User: What surface does this minibinder cover on SpoVG, a putative septation protein from the Terrabacteria group?

Target sequence: MQITDVRVRKITKEGKMRAIVSITIDEEFVIHDIKVIEGDKGLFIAMPSKKAADGEYRDIAHPINSSTREKIQEIILEKYHNALLEPDEEE

Starting binder: DYRELLDAYVSYENYLVNQLRSGEPEKERFRRAGRRIVRAFEAALARGDEELLDRKFDQFEDLLEDIQEELERQ

A model of the two together, with the target as the first chain:
């Protein structure tokens, strides 16, 4: 499994939610609405989730092993930091 | 948007809790604590009480920190 594209948008320097991200897997599948959050111990990502009929919040899509999760997070945070370094920061 | 933030925090809590070893008694304790915060958050959101919402996010951050500390012990 290869992450073949990462798009970082709605970048902000205010509040806890810092960006919204989409990833493309193997040029064939896209996951939208991954969030970059500024927590007390630093940045983390959150997979898209929704409140299910039983009242539980459940990820719509998520990695099923830790190494895949860490790879996705590392790639996303690298793109986020690079986007912050661009001179054209209107967000 | 407070709803998007809530969704994100719940997603991250679930990720952290799921990393705890199977059968660990702290898993259920953390899940219950998270559910209590979520219920309180949703009540505060329905009332439009922004000060209470901020306090619930602070409580959520404390919970995430506790889970992370437990993961370090394992």
């Amino acid at each position: 499994m290869q992450i073949t594209d990462v798009r970082v948008r709605k970048i902000t320097k205010e509040g806890k939610m810092r960006a919204i991200v989409s990833i493309t897997i193997d040029e064939e599948f896209v996951i939208h609405d991954i969030k970059v959050i500024e927590g007390d111990k630093g940045l983390f990502i959150a997979m898209p989730s929704k409140k299910a009929a039983d009242g539980e919040y459940r990820d719509i899509a998520h990695p099923i092993n830790s190494s895949t999760r860490e790879k996705i997070q590392e790639i996303i945070l690298e793109k986020y930091h690079n986007a912050l370094l661009e001179p054209d920061e209107e967000e | 948007d407070y709803r998007e933030l809530l969704d994100a925090y719940v997603s991250y809590e679930n990720y952290l809790v799921n990393q705890l070893r199977s059968g660990e008694p702290e898993k259920e304790r953390f899940r219950r604590a998270g559910r209590r915060i979520v219920r309180a958050f949703e009540a505060a959101l329905a009332r439009g009480d922004e000060e209470l919402l901020d306090r619930k996010f602070d409580q959520f951050e404390d919970l995430l920190e506790d889970i992370q500390e437990e993961l370090e012990r394992q």

Model: It covers strands and loops bearing the target's hydrophobic I37, F44 and Y57, bordered by charged residues such as K41, K51 and R69. The binder's first helix makes most contacts, flanked by its second and third. All structures, and all verdicts on whether binding rises, falls or holds, are computed rather than measured.

User: Would D7N with A43R make the binder better?

Model: Probably, yes, by prediction. The binder's N7 keeps aspartate's contact with the target's Y57 and adds a backbone hydrogen bond to S49. Position 43 stays off the interface. Removing the charge beside Y57 may help, though neither edit is isolated. Both enter the parent sequence, the best design so far.

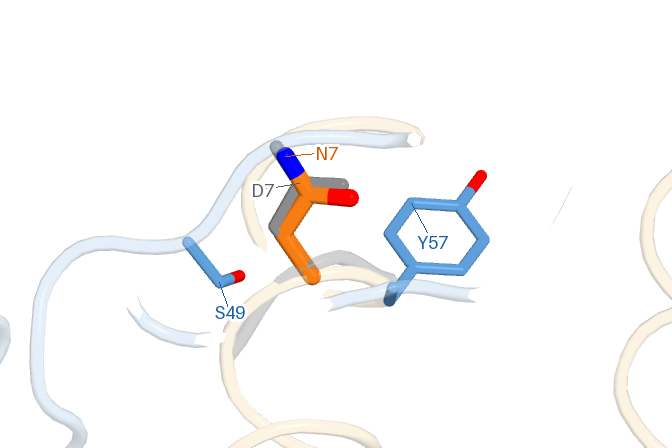
D7N beside the target's S49 and Y57, with the old side chain gray, the new one orange and target residues blue. In every panel, a dashed line is a polar contact in that particular model; the discussion ignores those that don't recur across predictions.

User: Rate N7A as positive, negative, or null for affinity.

Model: Positive, the prediction suggests, and it is kept. Alanine preserves the backbone bond to the target's S49 and the contact with Y57. With contacts unchanged, its small size or preference for helices may explain the gain.

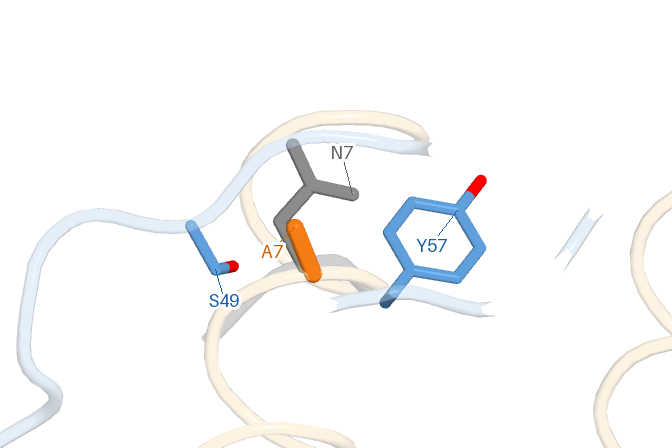
N7A with the target's S49 and Y57.

User: Can the design with Y12Q and Q19E out-bind the parent sequence?

Model: No, it is predicted to fall short. The binder's Q12 still meets the target's F44 and adds a hydrogen bond to R69, while E19 turns a faint contact with S66 into a hydrogen bond. However, the binder's A7 and S11 lose their bonds to S49 and M47, respectively.

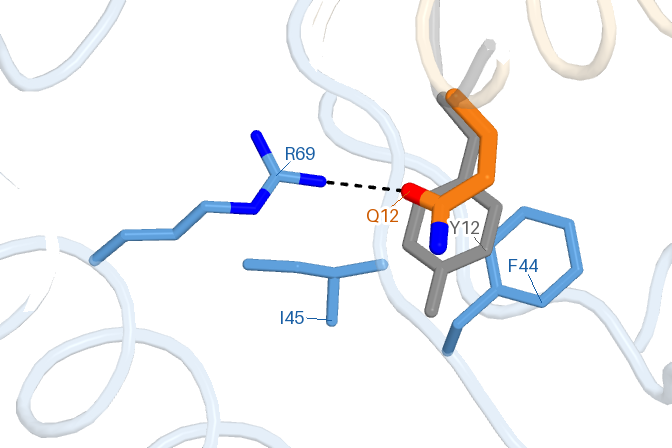
Y12Q with the target's F44, I45 and R69.

User: Which direction does binding move with A7S?

Model: Nowhere; predicted binding stays about flat. Serine keeps alanine's contacts with the target's S49 and Y57, so either small residue seems to fit. A7 stays.

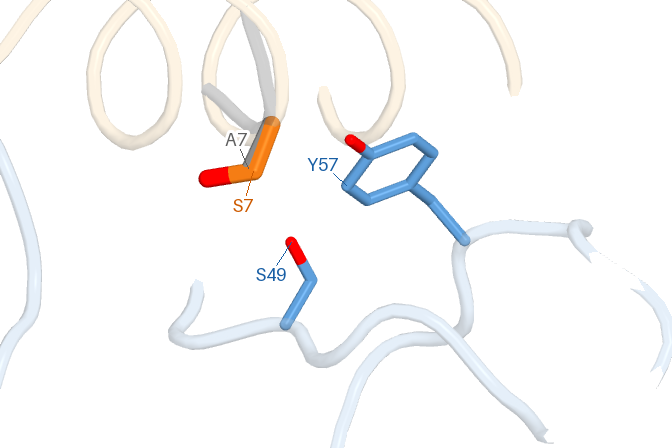
A7S with the target's S49 and Y57.

User: Do Q19E and V38T weaken binding?

Model: No, modelled binding looks unaffected. E19 again bonds to the target's S66, and threonine, shaped much like valine, still rests against Y57. The binder's R3 also nears the target's similarly charged K51. Neither edit is kept.

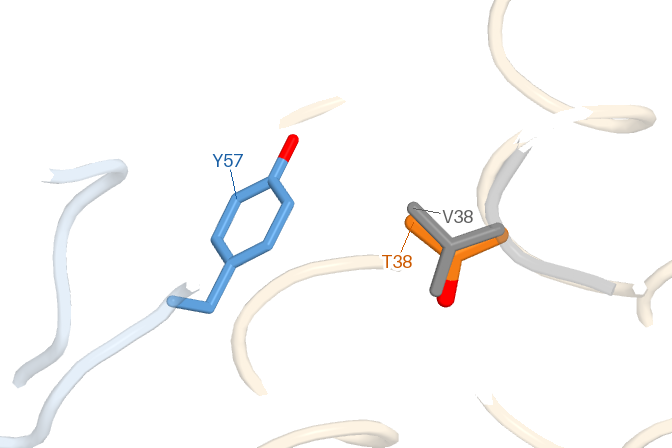
V38T with the target's Y57.

User: Is the design with E4D and A8G a poorer binder?

Model: No, it is predicted to be roughly equivalent. The binder's position 4 goes from brushing the target's M17 and K35 to lying against K35. Glycine, lacking alanine's methyl, only grazes I37, F44 and A46. These effects may cancel, and the parent sequence stands.

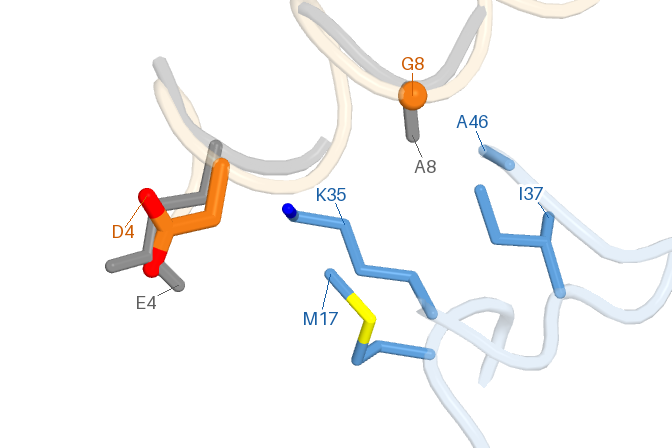
A8G and E4D with the target's M17, K35, I37 and A46.

User: Would E65D with Q68R make the binder better?

Model: Probably, yes; predicted binding improves, and both are kept. The shorter D65 retains the salt bridge to the target's K41, while R68 lies against that lysine, which glutamine only skimmed. Fuller contact around K41 may help, but the credit is shared.

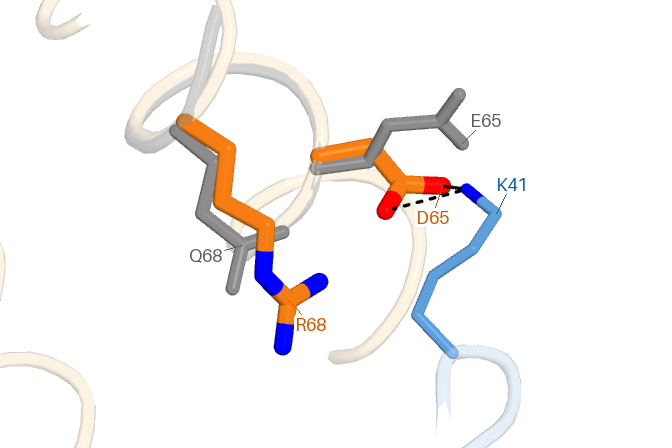
E65D and Q68R with the target's K41.

User: Rate N18R with Q19E as positive, negative, or null for affinity.

Model: Positive, most likely, by prediction, so both carry forward. The long R18 reaches the target's H62, where asparagine made no lasting contact, and E19 bonds to S66. The binder's R35 also settles against E56. Earlier pairs containing Q19E bring no gain, which points toward arginine without isolating it.

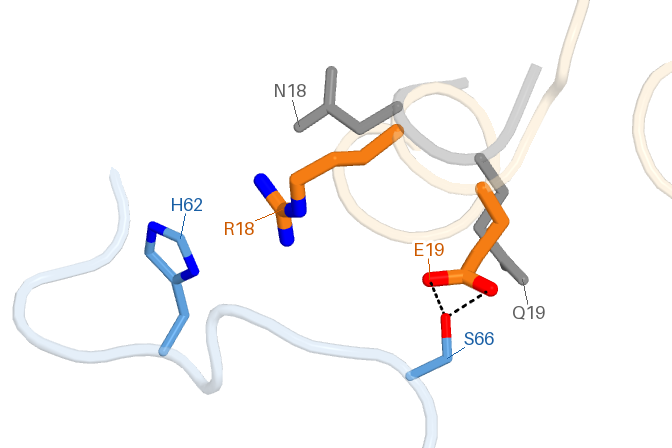
N18R and Q19E with the target's H62 and S66.

User: Can the L64V design out-bind the parent sequence?

Model: No, it is predicted to fall far short. Neither side chain holds a contact with the target, yet the binder's neighboring D65 loses its salt bridge to K41 and nears the negative D40. Valine is a poor helix former and may unsettle the third helix.

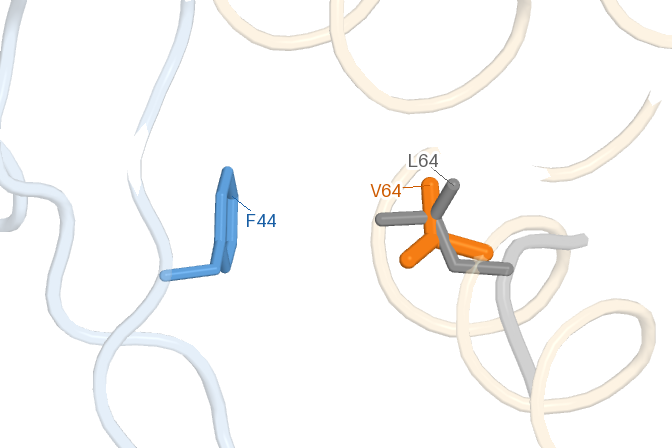
L64V with the target's F44.

User: Which direction does binding move with Y12Q and V38T?

Model: Downward, in the prediction. Q12 again meets the target's F44 and bonds to R69, but T38 only grazes Y57, and the binder's A7 loses its bond to S49. V38T is tolerated in an earlier pair, so suspicion falls on Y12Q.

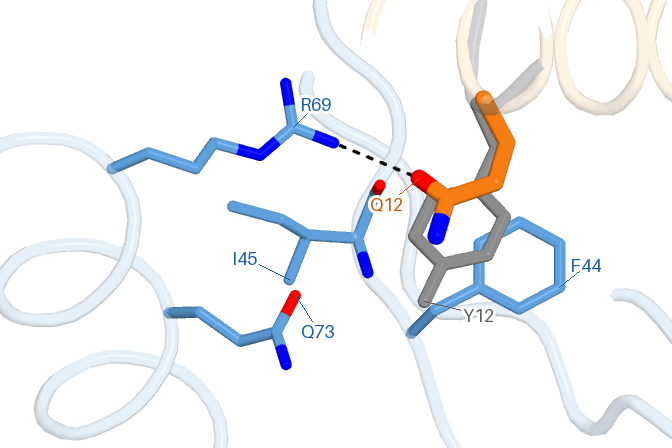
Y12Q with the target's F44, I45, R69 and Q73.

User: Do Y12Q and D62R weaken binding?

Model: Yes, they are predicted to. The binder's position 62 stays clear of the target with either charge. At the interface, the change is again glutamine replacing a broad ring against F44 and bonding to R69.

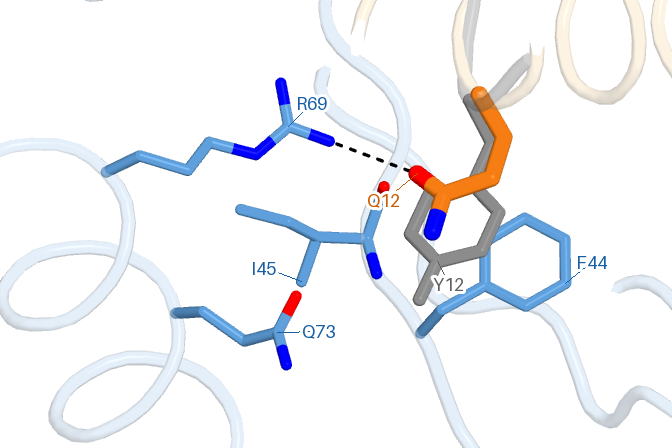
Y12Q near the target's F44, I45, R69 and Q73.

User: Is the design with D1S and Y12Q a poorer binder?

Model: Yes, a poorer one by prediction. Serine gives up the binder's faint terminal contact with the target's M17. Q12 behaves as before, and the bond from A7 to the target's S49 disappears.

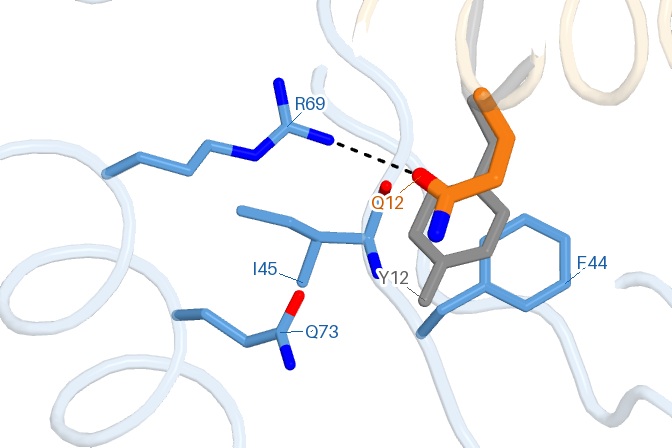
Y12Q beside the target's F44, I45, R69 and Q73.

User: Would Y12Q with L52A make the binder better?

Model: Probably not; the prediction looks worse. The binder's position 52 is off the interface before and after. Q12 bonds to the target's R69, while the bond to S49 is lost again.

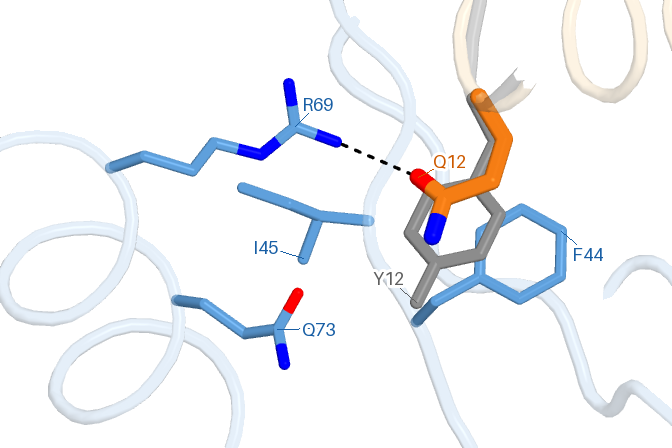
Y12Q among the target's F44, I45, R69 and Q73.

User: Rate D62R with I67L as positive, negative, or null for affinity.

Model: Null, most likely, by prediction, and neither is kept. Neither binder position engages the target, before or after. D62R's apparent harmlessness here further implicates Y12Q in their earlier pairing.

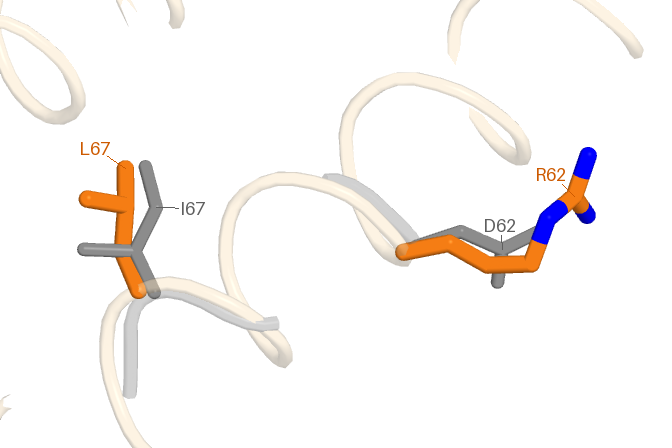
D62R and I67L, with no target residue close enough to draw.

User: Can the design with Y9Q and R18D out-bind the parent sequence?

Model: No, predicted binding is far weaker. Q9 loses tyrosine's contacts with the target's K16, I37 and F44, and the short D18 loses arginine's contact with H62. The bond to S49 goes too, and the binder's D62 and D65 approach the target's negative D40. A new salt bridge from the binder's D54 to K16 apparently cannot compensate. Either edit could dominate.

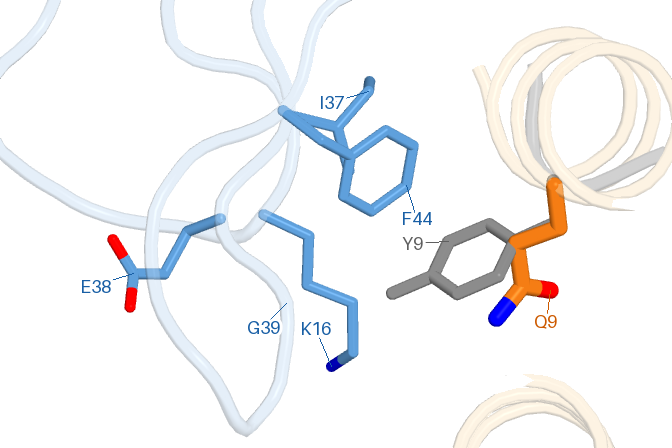
Y9Q with the target's K16, I37, E38, G39 and F44.

User: Which direction does binding move with L6A and S11E?

Model: Downward, as modelled. Alanine only brushes the target's Y57, which leucine leaned against. E11 keeps serine's bond to the M47 backbone, touches A46 and M47, and gains a salt bridge to R69, but trades a hydrogen bond with D59 for like-charge proximity. Repulsion, lost packing or both could be responsible.

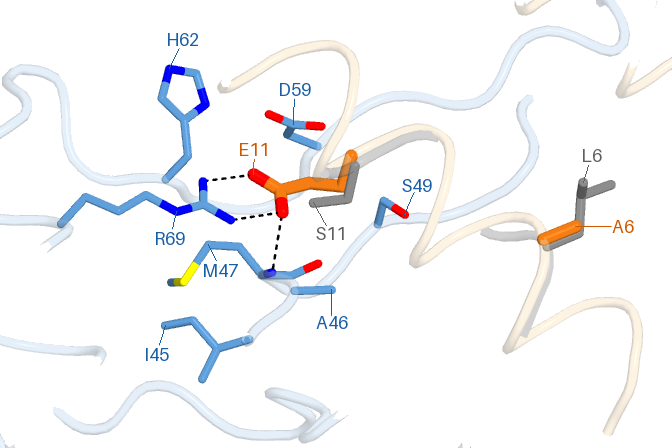
S11E and L6A with the target's I45, A46, M47, S49, D59, H62 and R69.

User: Does Y12Q alone weaken binding?

Model: Yes, it does in the prediction. Q12 still touches the target's F44 and bonds to R69, while the binder's N14 gains a bond to the Y57 backbone and E61 a salt bridge to K16. This design isolates the edit, suggesting that tyrosine's ring against F44 is worth more than the added polar contacts.

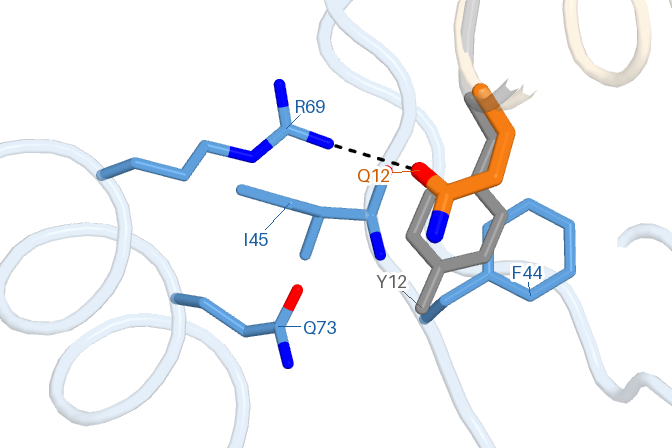
Y12Q alongside the target's F44, I45, R69 and Q73.

User: Is the L64F design a poorer binder?

Model: No, it is predicted to be about equal. Phenylalanine reaches the target's F44, which leucine does not, without evident benefit. Given the valine result, this position may need bulk or helix compatibility more than target contact. L64 stays.

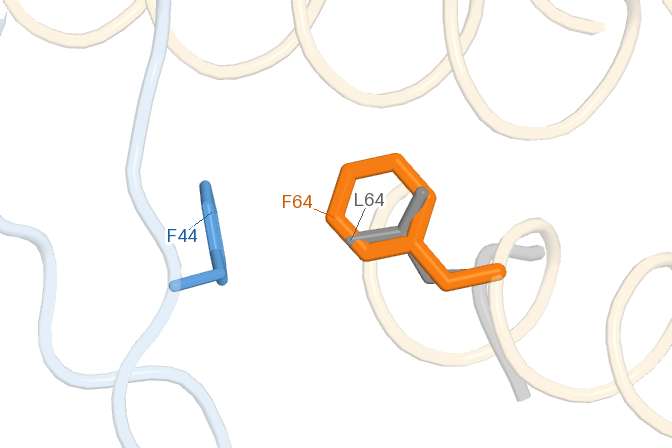
L64F with the target's F44.

User: Which design is best overall?

Model: The one carrying D7A, N18R, Q19E, A43R, E65D and Q68R. It is predicted to bind far better than the start, with a confidently modelled interface.

Final binder: DYRELLAAYVSYENYLVRELRSGEPEKERFRRAGRRIVRAFERALARGDEELLDRKFDQFEDLLDDIREELERQ

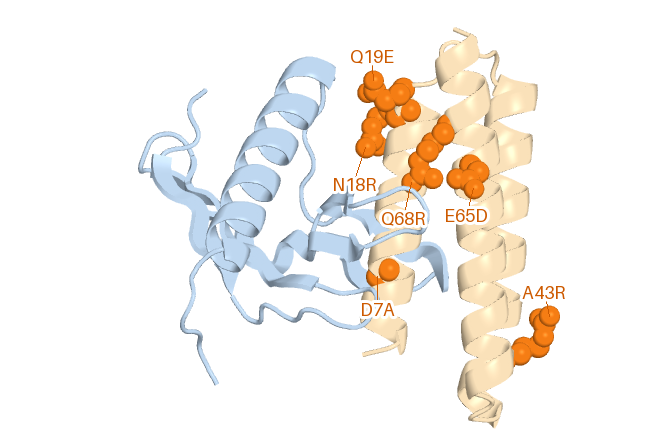
The final complex, with the target pale blue, the binder pale orange and side chains that differ from the start as orange spheres.

User: What does this target want from a binder?

Model: The predictions favor an aromatic Y12 against the target's F44 and a small residue at binder position 7, beside S49 and Y57. Evidence from paired edits also favors Y9 over I37 and F44, L6 against Y57, and a small, neutral S11 bonding to M47 and D59. At the edges, they favor R18 and E19 together by the target's H62 and S66, and D65 with R68 around K41.

They disfavor replacing either tyrosine with glutamine, putting valine at binder position 64 and, less certainly, placing an acid beside the target's D59. Extra hydrogen bonds do not appear to repay lost aromatic packing here.